The site on this bacterial thioredoxin domain-containing protein poses a chemical problem: much of it is nonpolar side chains and loop backbone, with few charges to pair. An antibody Fv must fit the greasy surfaces without stranding polar groups away from water.

Target sequence: MIPDYTESNFAGIEHGNGVAVIRFHAPWCEPCRRSEHLFDEAVTLFPAAVRAGKVNVMQAPVLAAKYAVWGLPVVLIFKDGREFARISGPQTASVFGEAVHDALL

Starting Fv: VH: EVQLQQSGTVLARPGTSVKMSCKASGYTFTLAVMHWVKQRPGQGLEWIGSIFPKEGFTNYKQKFKGKAKLTAVTSASTAYMEVNSLTNEDSAVYYCTRQELFFPFDYWGQGTLVTVSA VL: DIQMTQTTSSLSASLGDRVTIGCRASQDITDDLNWYQQKPDGAVRLLIYYASKLHSGVPSRFSGSGSGTHFSLTISNLEQEDIGTYFCHQKFTGPPTFGSGTKLEIK

Predicted complex (target, then binder):
């Protein structure tokens, strides 16, 4: 089960080490619903050390504003607590895999 | 009713700075993002940056980093933009516009004309 | 950055005409495409958001369509007040960007 984050529990991502892959989405976002399975599939292929998570922007509006999340879906990749990359829109598992590989280098 | 009232026309000398304002009413100022957009005479619209007044988070288009500074005074429901080191290329109308998160820029100020001349 | 292209810079039409204005994005932006009208005095208002949704207070003669990379704004039954410049806009990813605009004149 991929954990959900809000402002209340996101500090572990922002102050942690290593790679974290965080998907921003909303219930009303059709591209989000259409592409969720692609992200879930990609997460099963990440190395065990890579953390994955989801943010429902309706429950975490301050996080969305902090990271300038104006369009959905978007995946942010954090390296050592800082934004390393972002991937906008529905994407295949290979796109996420390449981005994670780059962050681990 | 949502309204964005911008400060008046500015005539400025090259090398100086200008600080313009955008006073908001009709909504909760701290819960929406304020954007700033530049339009040079006879040209299109160019995004400058944004501010989230509740936390003071700012984002800038790369070319405006260090050139524009966005601030907000939440008690006055007012956003500000300061443009420094003015040149003729800064002569433009500057708009503020509101965004509730994930929605379009739905309300626009009337614009502030800045003219830079020697 | 995503480039928004409006190949028609100006067009002229008669009262009562049906006009279509196109917009193309340099990459897939889903339906995150908005249309704005700028009146000759500089006032800007939102017309259409998420490609096809009509903003409150906008006359129903305005409509939008498209998804992905190709979008259009249609104005049916043109009226004198429709004079102005029409911009498409994306906020899907990267810095928000606007099309260069299509100026509409009534002959």

Every structure here is computed, and each statement about binding is inferred from those models, never measured. Numbering runs sequentially along each chain and follows no antibody scheme. Binder residues are labelled heavy or light; all others belong to the target. The starting Fv is the first current lead.

## Variant 1

What happens with heavy S50P and light P96A? Heavy S50 grazes target W70, and light P96, in CDR-L3, rests against it.

Prediction: A large loss, so the current lead stays. The model cannot place the variant reliably. Proline may distort CDR-H2, or alanine may give W70 too little support.

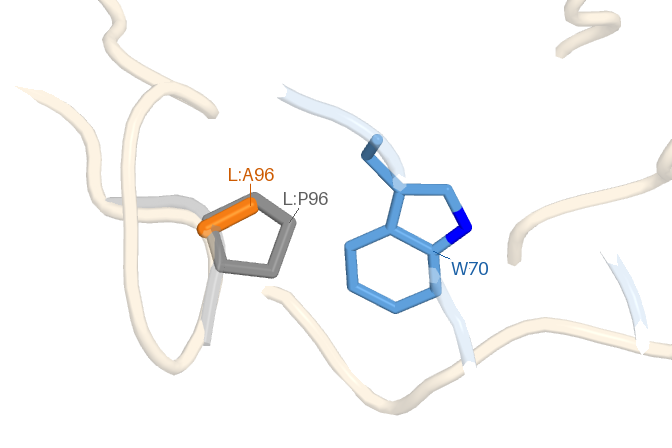
Light P96A near target W70, overlaid on the earlier pose; in the close-ups, old side chains are gray, new ones orange and target residues blue. Dashes in these pictures mark polar contacts in a single prediction; the text counts only contacts that most of the models share.

## Variant 2

How do heavy V33Y and light K91I fare? Heavy V33, in CDR-H1, has no stable contact, while light K91 hydrogen-bonds to the backbone of target W70.

Prediction: The variant is more likely to bind, by the model, and becomes the current lead. Heavy Y33 lies against target A65 and W70, hydrogen-bonding to W70 and the A65 backbone. Light I91 only brushes W70 and G71. Tyrosine's reach and hydroxyl plausibly outweigh the lost lysine bond, though neither mutation is tested alone.

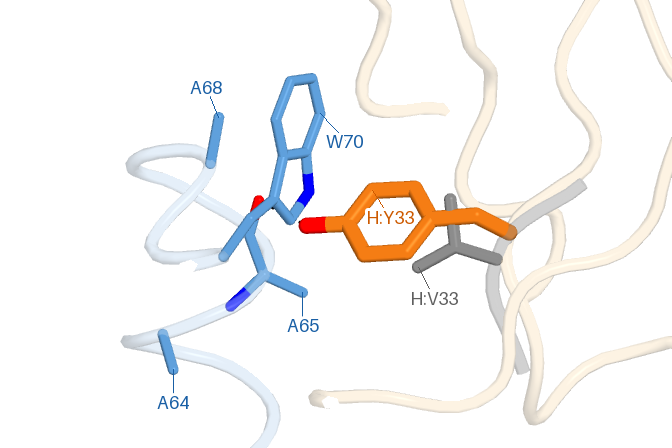
Heavy V33Y with target A64, A65, A68 and W70.

## Variant 3

What follows from heavy F57L, heavy F102G and light T93V? Heavy F57 covers target V62, A65 and K66. Heavy F102, in CDR-H3, nestles among W28, V57, V69, W70 and L72. Light T93 hydrogen-bonds to S88.

Prediction: A loss against the current lead. Heavy L57 drops V62, heavy G102 leaves the hydrophobic pocket nearly empty, and light V93 has no hydroxyl for S88. New hydrogen bonds to the V69 and W70 backbones apparently cannot compensate.

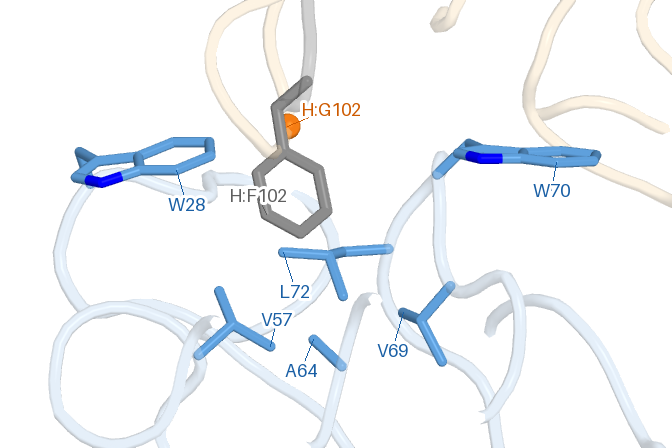
Heavy F102G with target W28, V57, V69, W70 and L72.

## Variant 4

What about heavy L101Y, heavy F102L and light F92V? Heavy L101 touches target P61, heavy F102 occupies the pocket, and light F92 spans G71, S88 and G89.

Prediction: This variant is far less likely to bind, and no dependable pose emerges. Removing both phenylalanine rings may cost too much nonpolar contact.

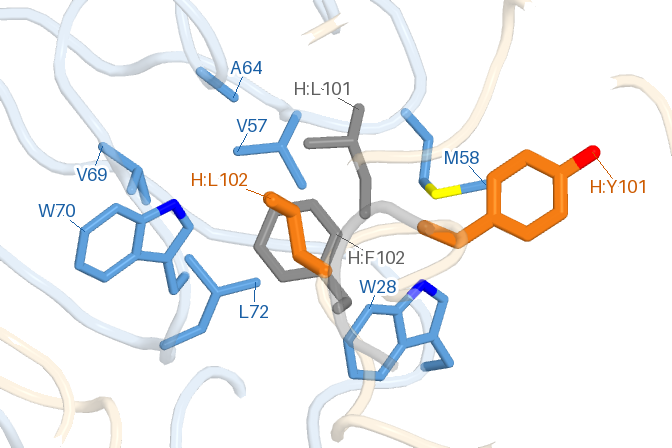
Heavy F102L and L101Y with target W28, V57, W70 and L72.

## Variant 5

Where do heavy F57Q, heavy Q99V and light G94F lead? Heavy F57 lies over target V62, A65 and K66; heavy Q99 and light G94 just reach W70.

Prediction: The model gives a large loss and no trustworthy complex. Glutamine may suit the V62 patch poorly, or a new ring may crowd W70.

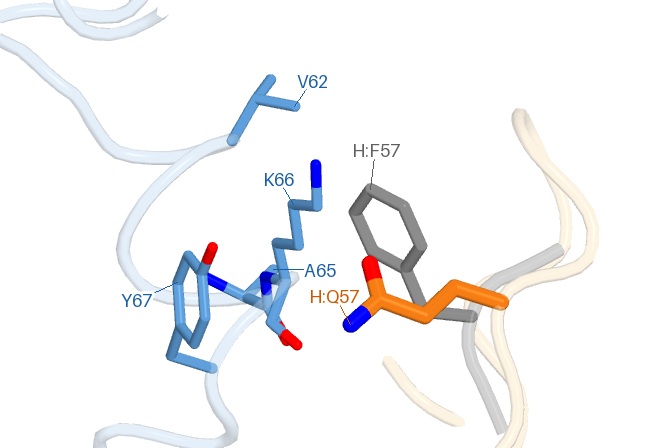
Heavy F57Q overlaid on the earlier pose, with target V62, A65 and K66.

## Variant 6

What do heavy E55K, heavy Q99M and light G94I do? Heavy E55, in CDR-H2, touches target V62, while heavy Q99 and light G94 sit at the edge of W70.

Prediction: A large gain makes this the current lead. Heavy M99 and light I94 both press against W70, joined by heavy S50. Enclosing the indole ring in nonpolar side chains is a likely reason. Heavy K55 still touches V62, and the contacts reveal no role for its reversed charge.

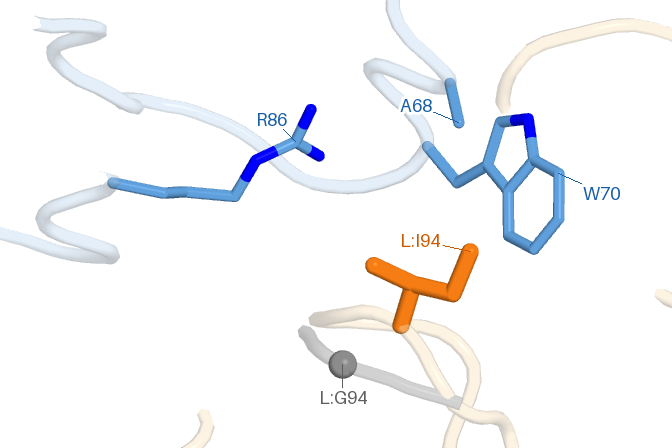
Light G94I with target A68, W70 and R86.

## Variant 7

What is the effect of heavy F57Y, heavy F102Y and light F92T? The heavy phenylalanines hold the V62 patch and the pocket. Light F92 rests on target S88 and G89, and its backbone hydrogen-bonds to that of G71.

Prediction: Binding becomes much less likely in the model. Heavy Y57 loses V62. Heavy Y102 bonds to the target V57 backbone but leaves V69 and W70. Light T92 trades the G71 bond for one to S88, and light T93 loses its own. The new hydrogen bonds seem poor payment for lost packing.

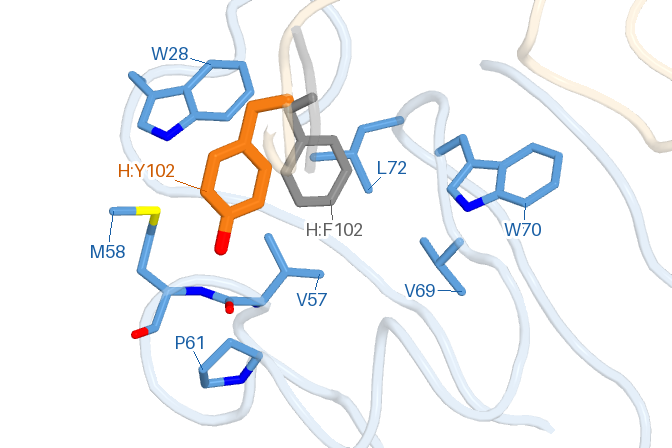
Heavy F102Y with target W28, V57, M58, V69, W70 and L72.

## Variant 8

How does the Fv respond to heavy F52Y and light F92D? Heavy F52, in CDR-H2, touches target A65; light F92 holds G71, S88 and G89.

Prediction: The predicted loss is large. Heavy Y52 keeps A65, but light D92 only skims G71 and S88, without the backbone bond. A short, charged side chain probably cannot replace the ring.

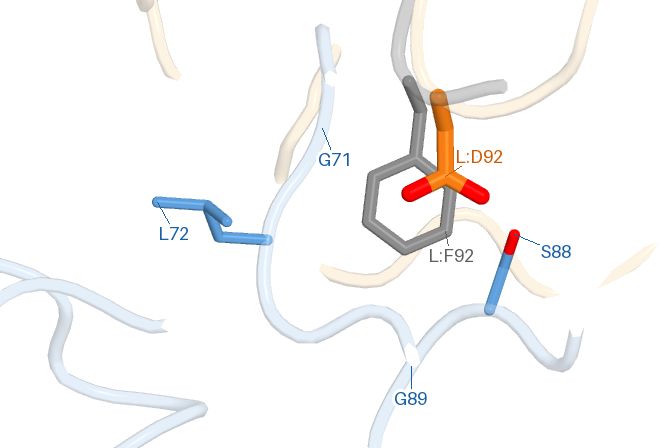
Light F92D with target G71, L72, S88 and G89.

## Variant 9

What if heavy F52Y is paired with light D32N? Heavy F52 meets target A65, and light D32, in CDR-L1, grazes W70 and G71.

Prediction: The pair is less likely to bind than the current lead. Heavy Y52 again keeps A65, while light N32 has no lasting contact. Such small changes do not clearly explain the loss.

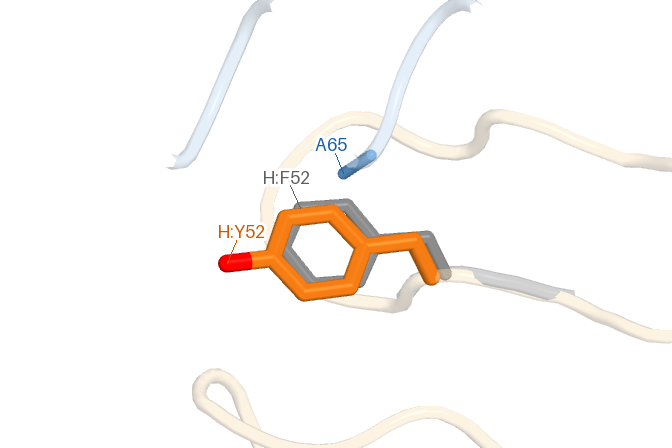
Heavy F52Y with target A65.

## Variant 10

And heavy F52Y with heavy K54L and light D31G? Of the old residues, only heavy F52 has a stable contact, with target A65.

Prediction: The model favors this variant, and it becomes the current lead. Heavy Y52 stays on A65, heavy L54 brushes V62, and light G31 makes no stable contact. Heavy F102 adds A64. A snugger nonpolar fit may help, but the contacts explain little. Heavy F52Y is evidently tolerated here, casting suspicion on its partners in variants 8 and 9.

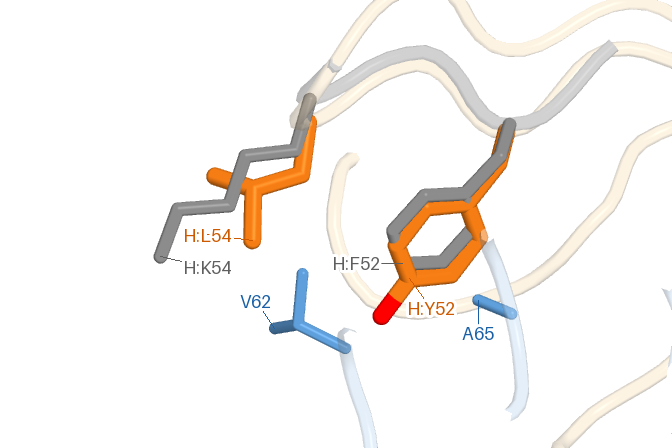
Heavy F52Y and K54L with target V62 and A65.

## Variant 11

What comes of heavy Y52I, heavy F102W and light D32N? Heavy Y52 touches target A65, heavy F102 fills the pocket, and light D32 borders W70 and G71.

Prediction: A large loss. Heavy I52 keeps A65 and light N32 stays marginal. Heavy W102 meets target W28, V57 and M58 but leaves A64, V69, W70 and L72. The CDR-L3 bonds to G71 and S88 also vanish, suggesting that the larger ring shifts the fit.

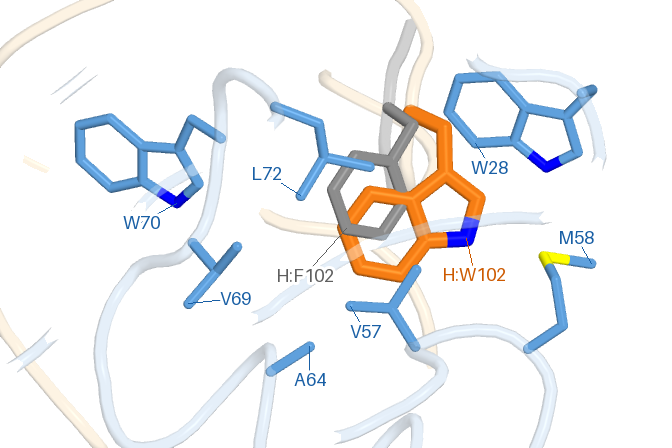
Heavy F102W with target W28, V57, M58, V69 and L72.

## Variant 12

How do light D32A, F92I and I94M perform together? Light D32 skims target W70 and G71, light F92 holds G71, S88 and G89, and light I94 flanks W70.

Prediction: They leave the Fv far less likely to bind, with its placement uncertain. Losing the flat ring of light F92 is a plausible cause, though any of the mutations could contribute.

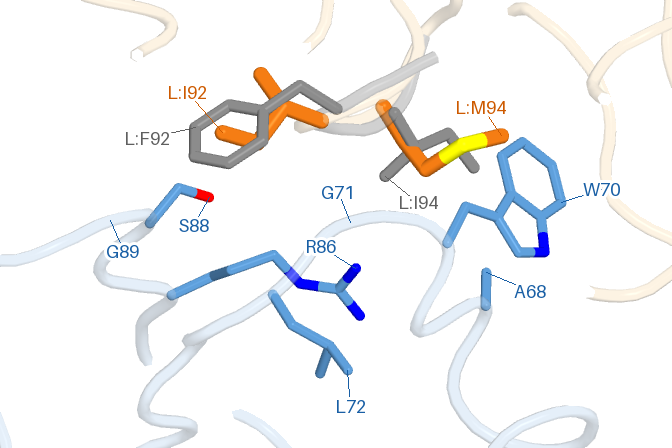
Light F92I and I94M overlaid on the earlier pose, with target W70, G71, S88 and G89.

## Variant 13

What changes with heavy K55M, light I91L and light F92Y? Heavy K55 touches target V62, light I91 grazes W70 and G71, and light F92 bonds to G71 through its backbone.

Prediction: The variant falls well behind the current lead. Light L91 gains firmer contact with W70, but heavy M55 loosens from V62. Light Y92 bonds to the G89 backbone and loses G71; satisfying the hydroxyl may pull the loop out of position.

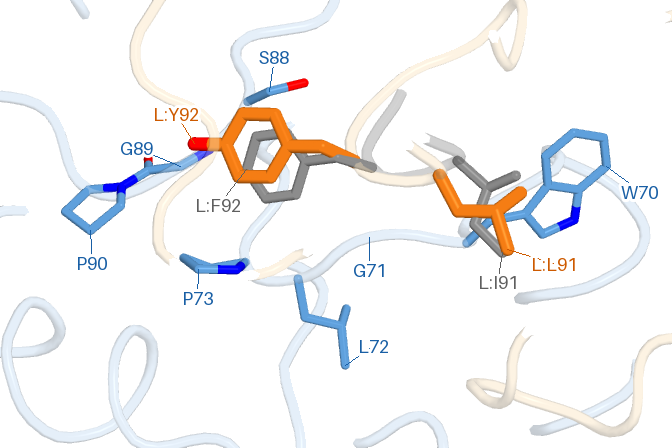
Light F92Y and I91L with target W70, G71, S88 and G89.

## Variant 14

What results from heavy Y33W and heavy F57L? Heavy Y33 hydrogen-bonds to target A65 and W70, and heavy F57 covers V62, A65 and K66.

Prediction: Another large loss. Heavy W33 touches A65, A68 and W70 but makes neither hydrogen bond, while heavy L57 keeps only K66. Light F92 also loses G71. Extra bulk seems no substitute for a well-placed hydroxyl.

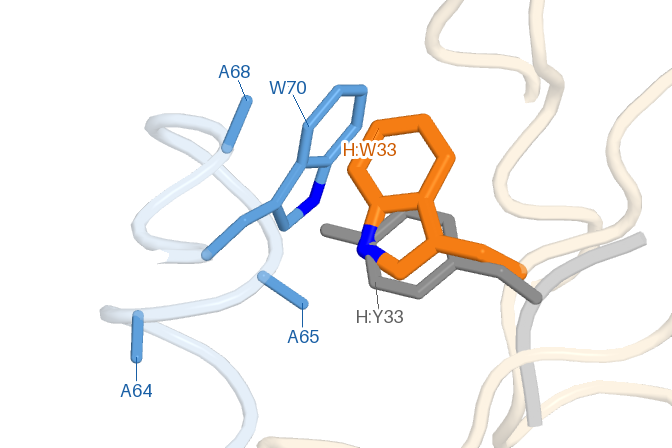
Heavy Y33W with target A64, A65, A68 and W70.

## Variant 15

What does the model make of heavy S50N, N59L and F102I? Heavy S50 touches target W70, heavy N59 skims A68 and W70, and heavy F102 sits in the pocket.

Prediction: It rates binding much less likely. Heavy N50 and L59 both meet W70, but heavy I102 misses target V57, A64 and V69, and the G71 and S88 bonds disappear. Isoleucine probably underfills the pocket.

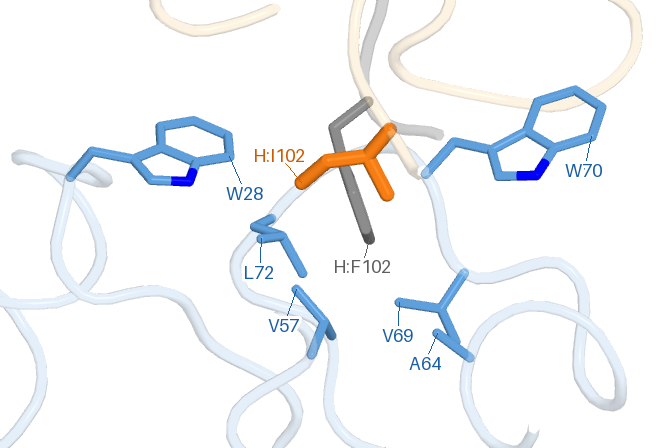
Heavy F102I with target W28, V57, A64, V69, W70 and L72.

## Variant 16

How do heavy Y52V, heavy F57W and light Y50R compare? Heavy Y52 rests on target A65, heavy F57 spans V62, A65 and K66, and light Y50, in CDR-L2, grazes P31.

Prediction: Together they bring a large loss. Heavy V52 hardly reaches A65, heavy W57 keeps the old contacts, and light R50 meets W28. The bonds to G71 and S88 break, perhaps because the whole Fv settles differently.

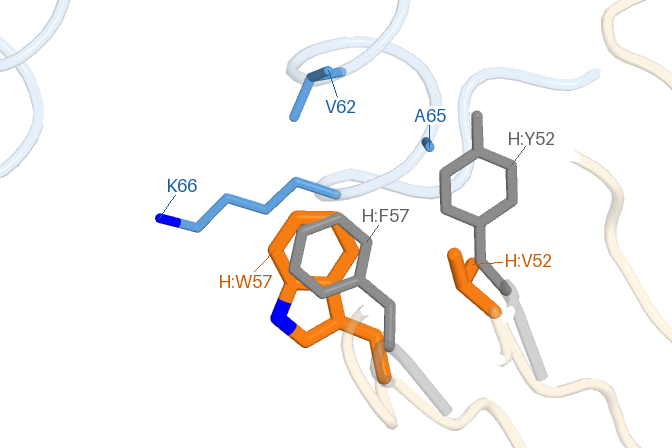
Heavy F57W and Y52V with target V62, A65 and K66.

## Variant 17

What happens with heavy L101Y, light F92L and light P96I? Heavy L101 touches target P61, light F92 spans G71, S88 and G89, and light P96 supports W70.

Prediction: The variant is far less likely to bind. Heavy Y101 and light I96 keep their partners, but light L92 moves to G71 and L72. The G71 backbone bond passes to light I91, and light T93 releases S88. CDR-L3 appears to have slipped.

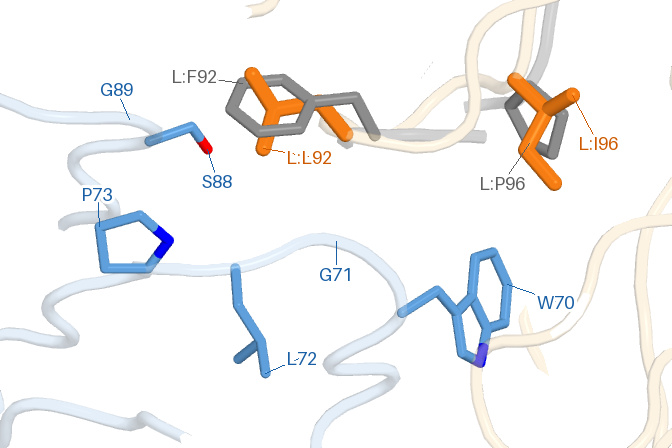
Light F92L and P96I with target W70, G71, L72, S88 and G89.

## Variant 18

What about heavy M34I, light D32N and light F92N? Heavy M34 has no stable contact, light D32 skims target W70 and G71, and light F92 holds G71, S88 and G89.

Prediction: A loss, so the current lead stands. Heavy I34 and light N32 change little, while light N92 only brushes G71, L72 and S88. The G71 and S88 bonds go, again suggesting that the ring helps seat CDR-L3.

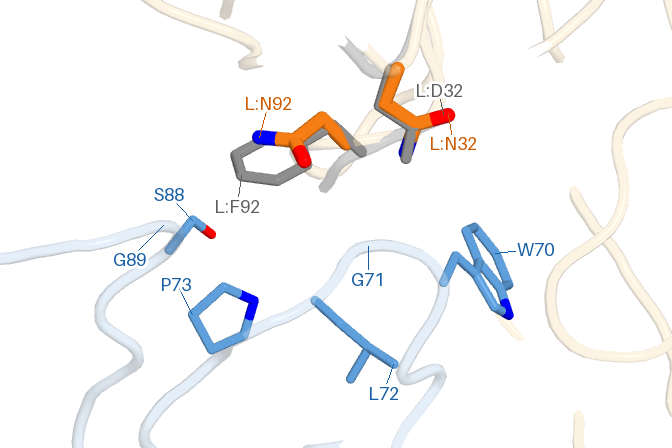
Light F92N and D32N with target W70, G71, L72, S88 and G89.

## The resulting design

Variant 10 is the best overall, with a confidently modelled interface and a large predicted gain over the start. It carries heavy V33Y, F52Y, K54L, E55K and Q99M, and light D31G, K91I and G94I.

Final Fv: VH: EVQLQQSGTVLARPGTSVKMSCKASGYTFTLAYMHWVKQRPGQGLEWIGSIYPLKGFTNYKQKFKGKAKLTAVTSASTAYMEVNSLTNEDSAVYYCTRMELFFPFDYWGQGTLVTVSA VL: DIQMTQTTSSLSASLGDRVTIGCRASQDITGDLNWYQQKPDGAVRLLIYYASKLHSGVPSRFSGSGSGTHFSLTISNLEQEDIGTYFCHQIFTIPPTFGSGTKLEIK

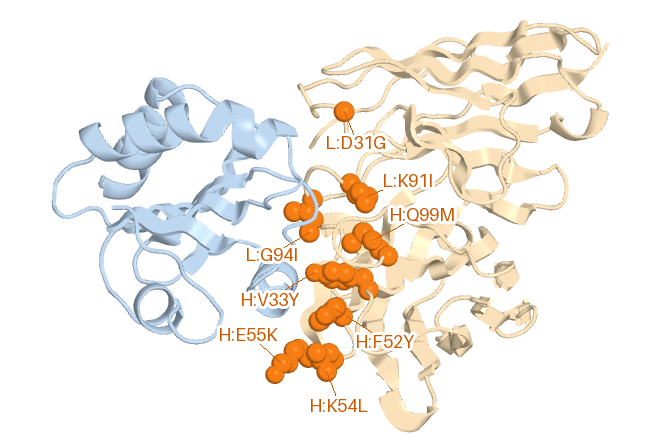
The whole final complex, with the target pale blue, the binder pale orange and side chains that differ from the start as orange spheres.

## What this target wants

The predictions favor enclosing target W70 with heavy H35, W47, S50 and M99 and light I94 and P96. Heavy Y33 adds a ring and hydrogen bonds to W70 and the A65 backbone.

They also favor phenylalanine at heavy 102 for the pocket of target W28, V57, A64, V69, W70 and L72, at heavy 57 for V62, A65 and K66, and at light 92 for G71, S88 and G89. The light 92 backbone should pair with G71, and light 93 should offer a hydroxyl to S88.

The models argue against shrinking these rings, enlarging them or making them polar, and against replacing light D32, although its role is unclear. Mutations always came in groups, so these preferences are inferences. Most predicted losses with a usable pose break the CDR-L3 bond to G71 or S88, so avoid buying new contacts at their expense.